# A nanobody against acyl carrier protein

The surface covered by this nanobody was a patch of helices and neighbouring loops on acyl carrier protein from Pseudomonadota, where nonpolar side chains lay among polar and acidic ones. All structures and outcomes here were computed, and none was tested experimentally.

Target sequence: MMSIIEELQPIFRSVFEDTGLIVTREMSANDVENWDSLNHITLIVEIELHTGLTLTTEDLMNLANVGDFIDMLESKGFIPNGAG

Starting nanobody: QVQLQESGGGLVQAGGSLRLSCAASERDFSKYVVGWFRQAPGREREFLAQIIVGFGATYYAESVKDRTTISRDNAKNTVYLEMNNLNADDTGIYFCAADRDIYGDPEVEYDYWGQGTQVTVSS

Residues are numbered sequentially along each chain, not by an antibody scheme. At the start, the binder's CDR2 loop lay over target Ser37, Leu38 and His40, with its Phe55 reaching target Trp35 and Leu63. In CDR3, Ile102 and Tyr103 covered target Ile41, Ile44, Leu60 and Met61.

## Candidate 1

With phenylalanine in place of Lys31 and glutamate in place of Arg100, predicted binding was reduced. In CDR1, Lys31 had grazed target Met61 and Asn62, whereas Phe31 found no lasting contact. In CDR3, Glu100 rested on target Met61, which arginine had only brushed. Binder Tyr32 gained contacts with target His40 and Leu60, but Ile102 lost target Ile41 and Met61, and Phe55 lost target Ser28. These losses may have outweighed the gains.

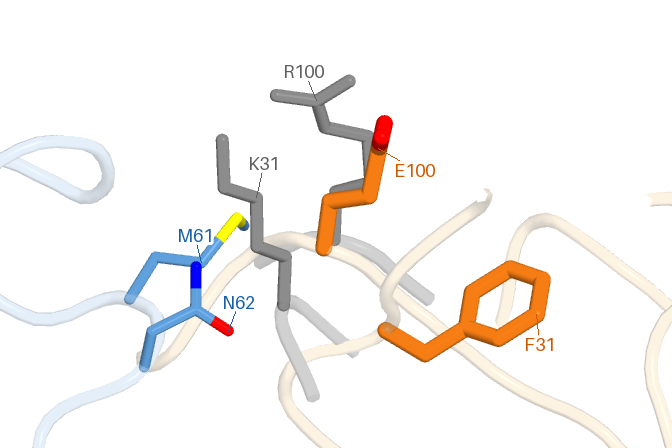
Glutamate in place of Arg100 and phenylalanine in place of Lys31, with old side chains gray, new ones orange, and target Met61 and Asn62 blue. Each close-up shows one of several predicted models, with close polar atoms joined by dashes; some don't hold up in repeat predictions, and the text doesn't count them.

## Candidate 2

For phenylalanine in place of Lys31 and prolines in place of Gly56 and Ile102, the prediction was, in short, far worse. Binder Ile102 had lain against target Ile41, Thr57, Leu60 and Met61, with a backbone hydrogen bond to Thr57. The variant could not be placed reliably. Proline restricts the backbone and may have distorted CDR2 or CDR3, though no substitution was isolated.

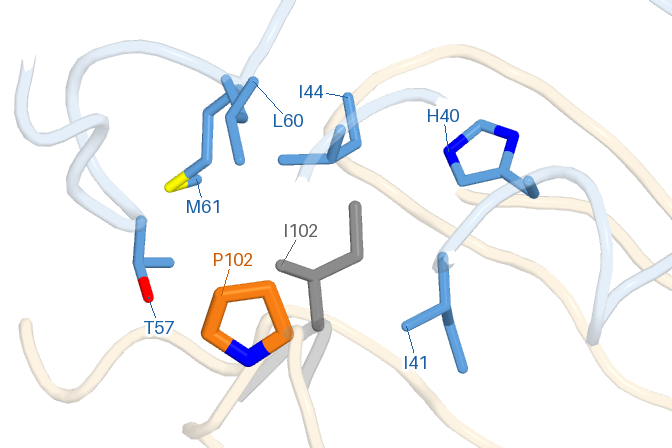
Proline in place of Ile102, with target Ile41, Thr57, Leu60 and Met61.

## Candidate 3

The variant with glutamate in place of Lys31, phenylalanine in place of Gly54 and methionine in place of Ile102 was predicted to bind far more weakly than the best design so far. No dependable complex emerged. In CDR2, Gly54 had skimmed target Leu63 and Ala64, so a ring there may have lacked room, but either other substitution could also have contributed.

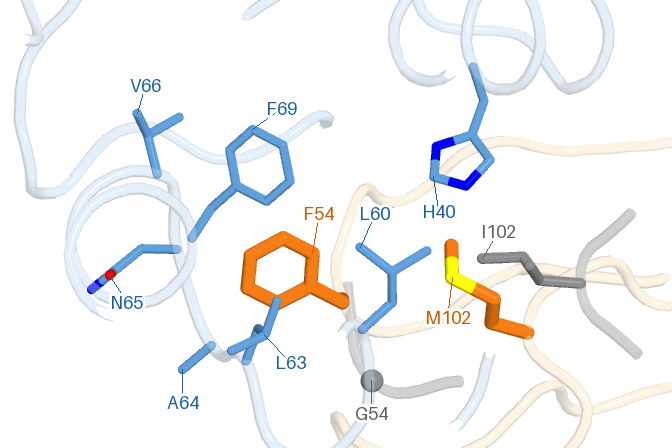
Methionine in place of Ile102 and phenylalanine in place of Gly54, with target His40, Leu60, Leu63 and Ala64.

## Candidate 4

With tryptophan in place of Ile102, modelled binding was reduced. The ring kept target Ile41, Thr57 and Leu60 and reached Ile44, but gave up Met61 and the backbone hydrogen bond to Thr57. Binder Tyr103 traded its hydrogen bond to the target's Leu55 backbone for one to Glu48, while binder Lys31 settled on target Met61. The bulkier residue seems to have shifted CDR3 unfavorably.

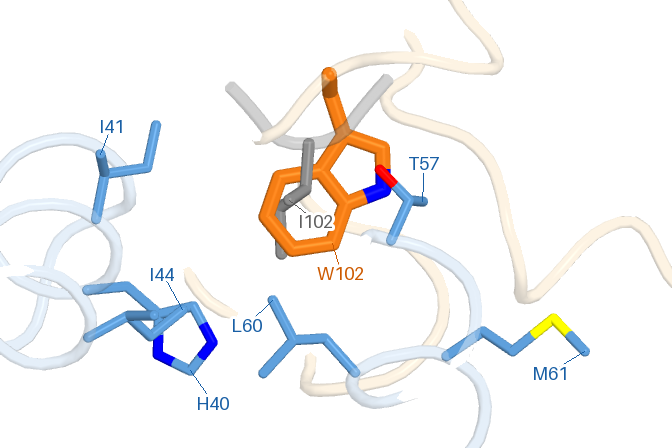
Tryptophan in place of Ile102, with target Ile41, Ile44, Thr57, Leu60 and Met61.

## Candidate 5

The computed verdict on leucine in place of Ala57 was far worse. This CDR2 alanine had nestled against target Asp36, Ser37 and His40, and with leucine the binder had no reliable placement. The site probably had room for little more than a methyl group.

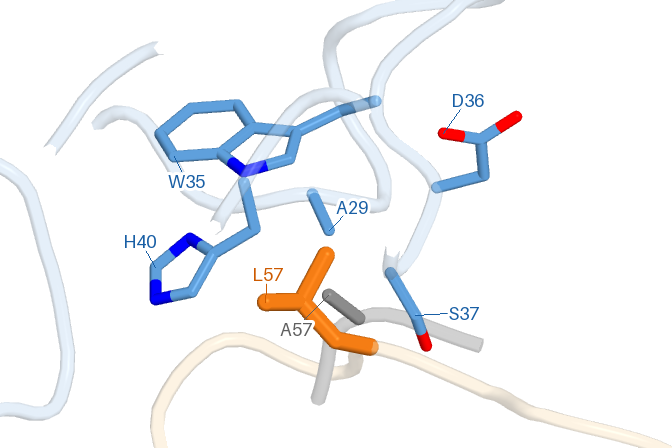
Leucine in place of Ala57, with target Asp36, Ser37 and His40.

## Candidate 6

Methionine in place of Gly56 gave a much weaker predicted binder than the best design so far. Gly56, in CDR2, had only brushed target Ala29 and Asn30, so lost contacts hardly explained why the binding geometry became uncertain. Glycine may have allowed a backbone turn that positioned the binder's Phe55.

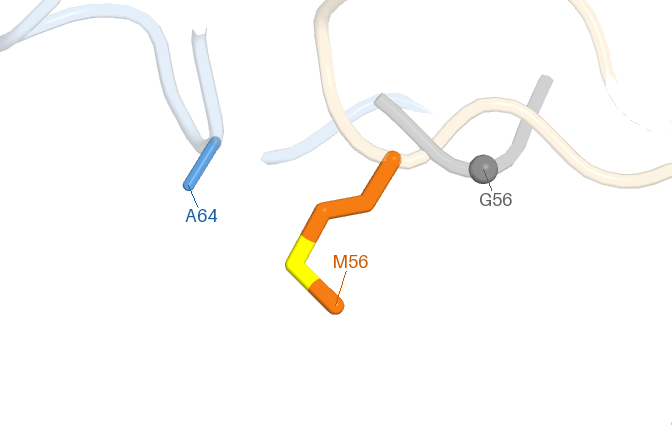
Methionine in place of Gly56, with target Ala64.

## Candidate 7

With threonine in place of Asp28 and arginine in place of Tyr103, predicted binding was essentially unchanged, and neither was kept. Position 28 in CDR1 made no lasting contact either way. Arg103 retained the hydrogen bond to the target's Leu55 backbone and exchanged tyrosine's packing against target Ile41, Ile44 and Leu60 for a salt bridge to Glu48. Binder Phe55 gained a backbone hydrogen bond to target Ala29 and contact with Val66, while binder Ile102 stopped resting on target Thr57. Gains and losses apparently cancelled.

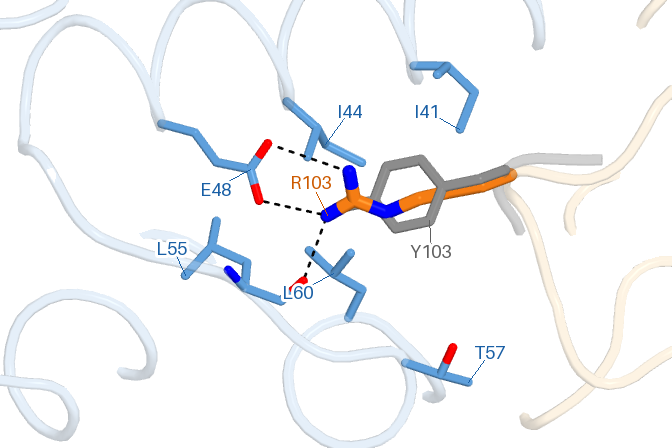
Arginine in place of Tyr103, with target Ile41, Ile44, Glu48 and Leu55.

## Candidate 8

Isoleucine in place of Ala57, glutamate in place of Arg100 and tyrosine in place of Gly104 added up to a far worse prediction, with no trustworthy complex. In CDR3, Arg100 had been marginal to the interface and Gly104 had made no stable contact. Crowding at binder position 57 was the likeliest cause, given the result with leucine.

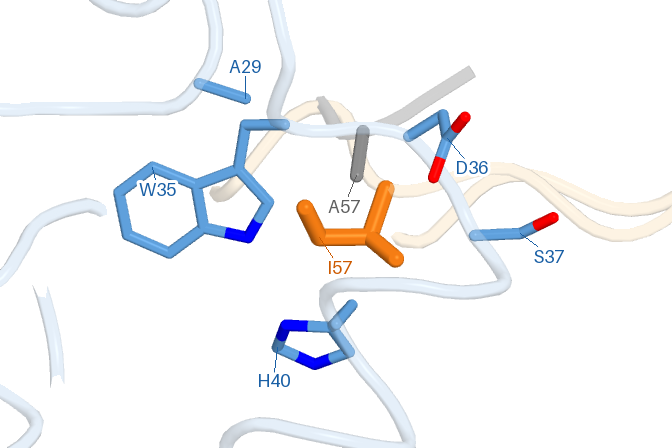
Isoleucine in place of Ala57, with target Asp36, Ser37 and His40.

## Candidate 9

The variant with asparagine in place of Thr58 was about level with the best design so far in predicted binding, and was not retained. This CDR2 position formed a backbone-to-backbone hydrogen bond with target Ser37 before and after, which probably explained its tolerance of a new side chain. Binder Lys31 gained contact with target Asn62, to no evident benefit.

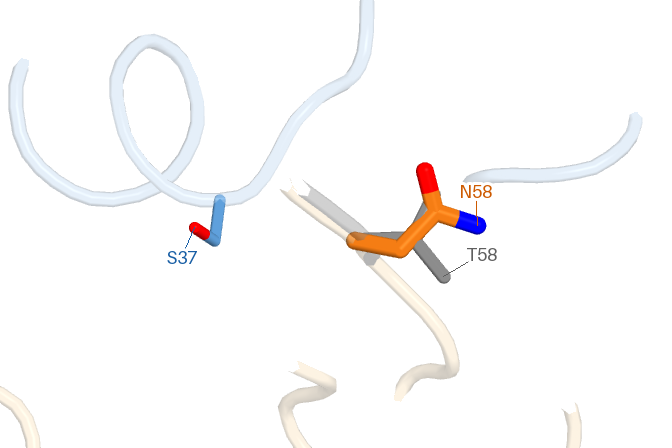
Asparagine in place of Thr58, with target Ser37.

## Candidate 10

With tryptophan in place of Gly56, expected binding fell sharply. As with methionine, the binder could not be positioned with confidence. That a flexible chain and an aromatic ring both failed suggested that this part of CDR2 needed glycine's small size or backbone freedom.

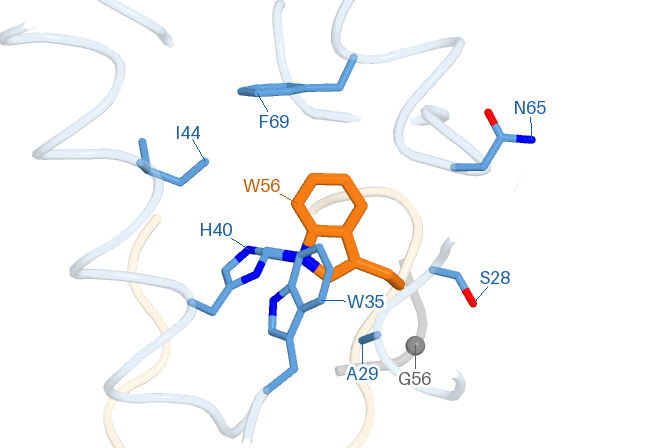
Tryptophan in place of Gly56, with target Ala29, Trp35 and His40.

## Candidate 11

For tyrosines in place of Asp101 and Ile102 and leucine in place of Tyr103, the prediction was, in a word, worse. Binder Asp101 had merely grazed target Thr57, but the next two residues had supplied CDR3's nonpolar packing and its hydrogen bonds to target Thr57 and Leu55. The new arrangement was too uncertain to show which substitution mattered.

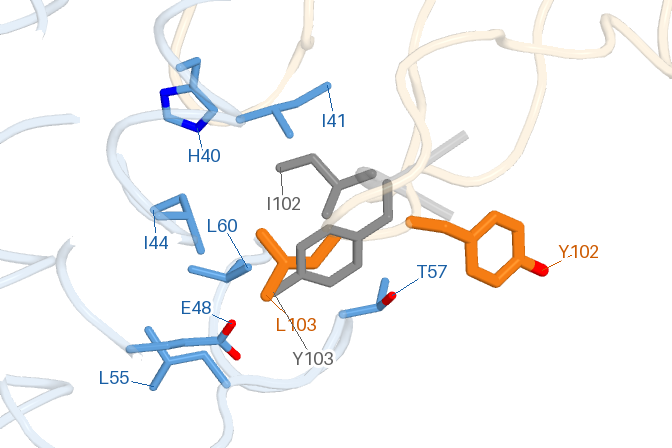
Tyrosine in place of Ile102 and leucine in place of Tyr103, with target Ile41, Ile44, Thr57 and Leu60.

## Candidate 12

Serine in place of Thr58 with tyrosine in place of Ile102 made a far weaker modelled binder than the best design so far. It had no reliable placement. Since binder position 58 had tolerated asparagine, suspicion fell on Tyr102, whose ring, like tryptophan's, may have fitted poorly between target Ile41 and Leu60.

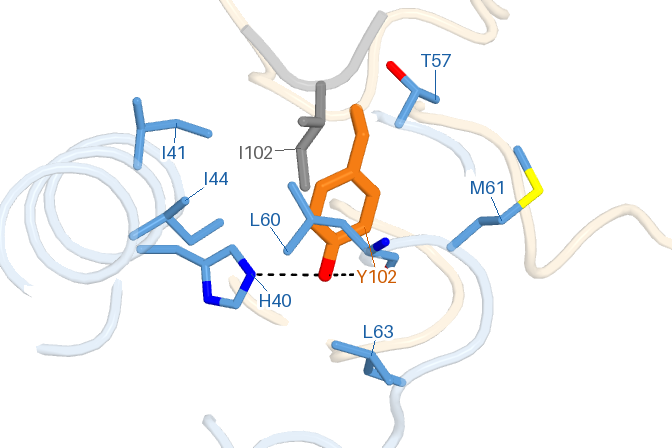
Tyrosine in place of Ile102, with target Ile41, Thr57, Leu60 and Met61.

## Candidate 13

With methionine in place of Val34 and arginine in place of Tyr103, computed binding stayed about the same, and the starting design remained the best so far. Neither residue at CDR1 position 34 engaged the target. Arg103 again paired with target Glu48 and held the Leu55 backbone, seemingly offsetting the loss of tyrosine's packing and of binder Ile102's packing against target Thr57.

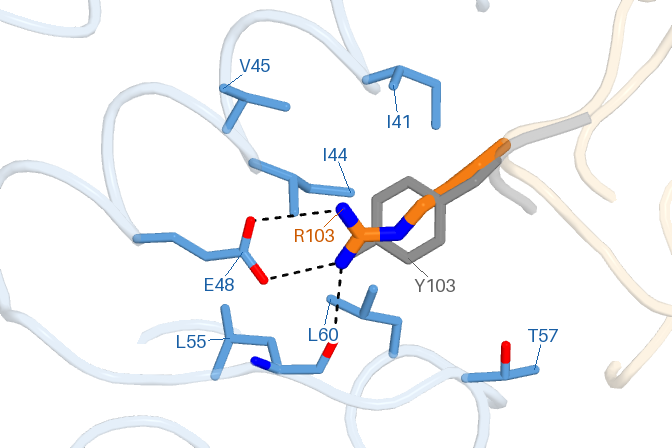
Arginine in place of Tyr103, with target Ile44, Val45, Glu48 and Leu55.

## Candidate 14

Put briefly, glutamate in place of Ile52 was far worse in the prediction. This CDR2 isoleucine had pressed against target Ser37 and His40, and no convincing complex formed with glutamate. Burying a charge where a nonpolar side chain had sat was probably too costly.

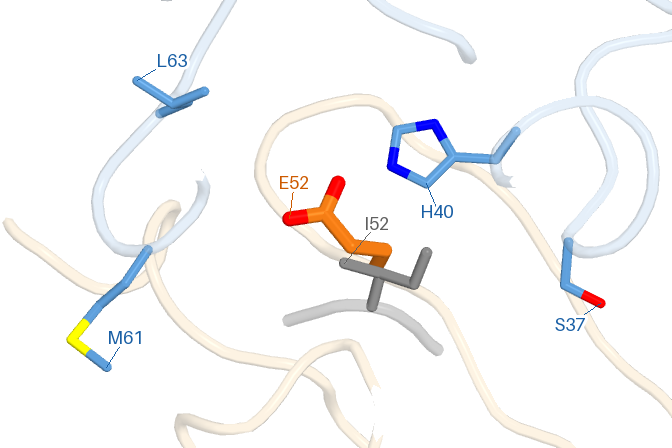
Glutamate in place of Ile52, with target Ser37 and His40.

## Candidate 15

The variant with asparagine in place of Ser30, glutamate in place of Thr58 and serine in place of Arg100 was a stronger predicted binder than the best design so far, and all three were carried forward. In CDR1, Ser30 had only skimmed target Met61, whereas Asn30 hydrogen-bonded to target Asn62. Glu58 kept the backbone bond to target Ser37, and Ser100, like arginine, hardly met target Thr57 and Met61. The longer reach of asparagine's amide offered a plausible explanation, but was not tested alone.

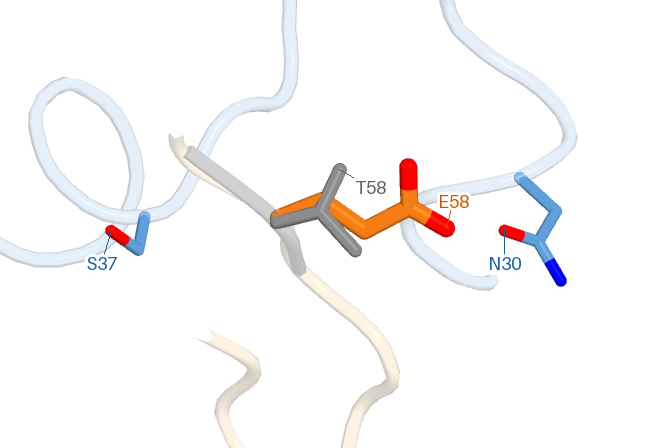
Glutamate in place of Thr58, with target Asn30 and Ser37.

## Candidate 16

With threonine in place of Asp28 and arginine in place of Tyr103, predicted binding improved over candidate 15, and both were kept. Arg103 again exchanged nonpolar packing for the salt bridge to target Glu48 while holding the Leu55 backbone. Unlike Asp28, Thr28 lay against target Met61, as did binder Lys31, and binder Asn30 hydrogen-bonded to that methionine's backbone. Binder Val33 lost target Met61, and binder Phe55 and Asp101 lost hydrogen bonds to target Leu63 and Thr57, respectively.

The same pair had been neutral in candidate 7, so its value depended on the substitutions from candidate 15, perhaps because they helped CDR1 approach the target.

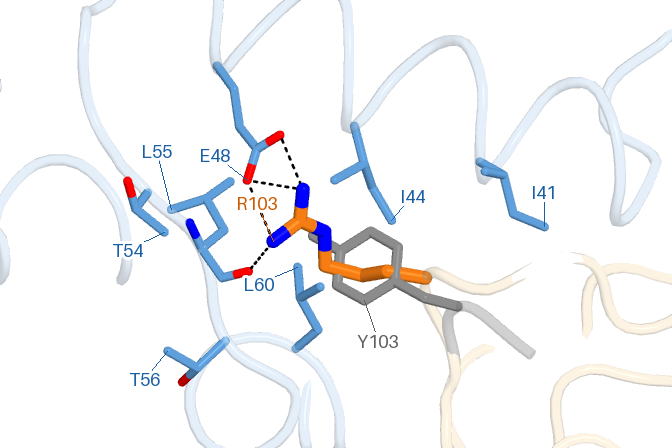
Arginine in place of Tyr103, with target Ile41, Glu48, Leu55 and Leu60.

## Candidate 17

In a word, the prediction for alanine in place of Val33 was better, and it replaced candidate 16 as the best design so far. Neither side chain at this CDR1 position held a steady contact, so the effect was presumably indirect. Binder Lys31 gained packing against target Thr57, and binder Ile52 against target Ile41, as though the smaller residue let the loops settle closer.

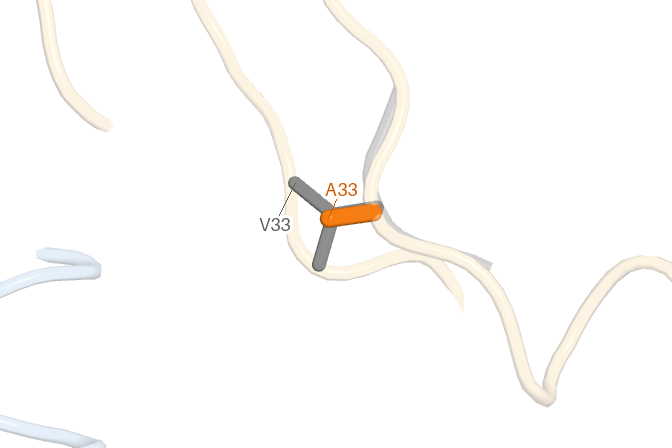
Alanine in place of Val33, with no target residue near enough to be drawn.

## The resulting design

Candidate 17 was the best overall, with predicted binding far better than the start. It carried Thr28, Asn30, Ala33, Glu58, Ser100 and Arg103.

Final sequence: QVQLQESGGGLVQAGGSLRLSCAASERTFNKYAVGWFRQAPGREREFLAQIIVGFGAEYYAESVKDRTTISRDNAKNTVYLEMNNLNADDTGIYFCAADSDIRGDPEVEYDYWGQGTQVTVSS

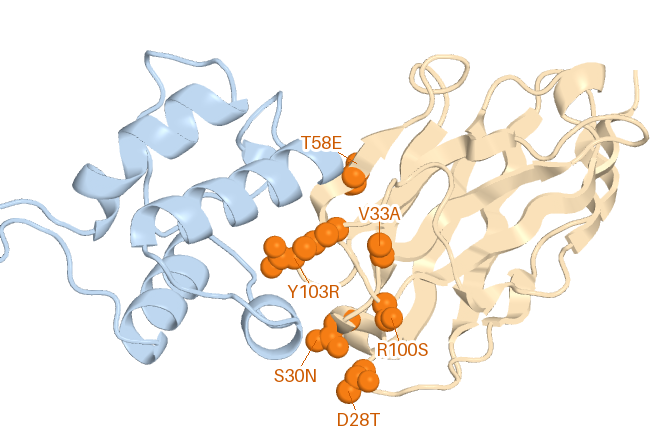
The whole final complex, with the target pale blue, the binder pale orange and side chains that differ from the start as orange spheres.

## What the target wants from a binder

The predictions favored a closely fitting CDR2: nonpolar Ile52 against target Ser37, His40 and Ile41, glycine at position 56 and a small alanine at 57. Position 58 bonded through its backbone and accepted several polar side chains. Binder Gln50, Phe55 and Tyr59 also carried the interface, through a hydrogen bond and aromatic packing, but were never varied.

In CDR3, they favored isoleucine at 102 beside target Ile41, and a residue at 103 able to hydrogen-bond to the target's Leu55 backbone, with arginine also reaching target Glu48. In CDR1, they favored Thr28, Asn30 and Lys31 together around target Met61 and Asn62, with a small residue at binder position 33. They disfavored bulk at binder positions 56 and 57, a negative charge at 52 and aromatic rings at 102.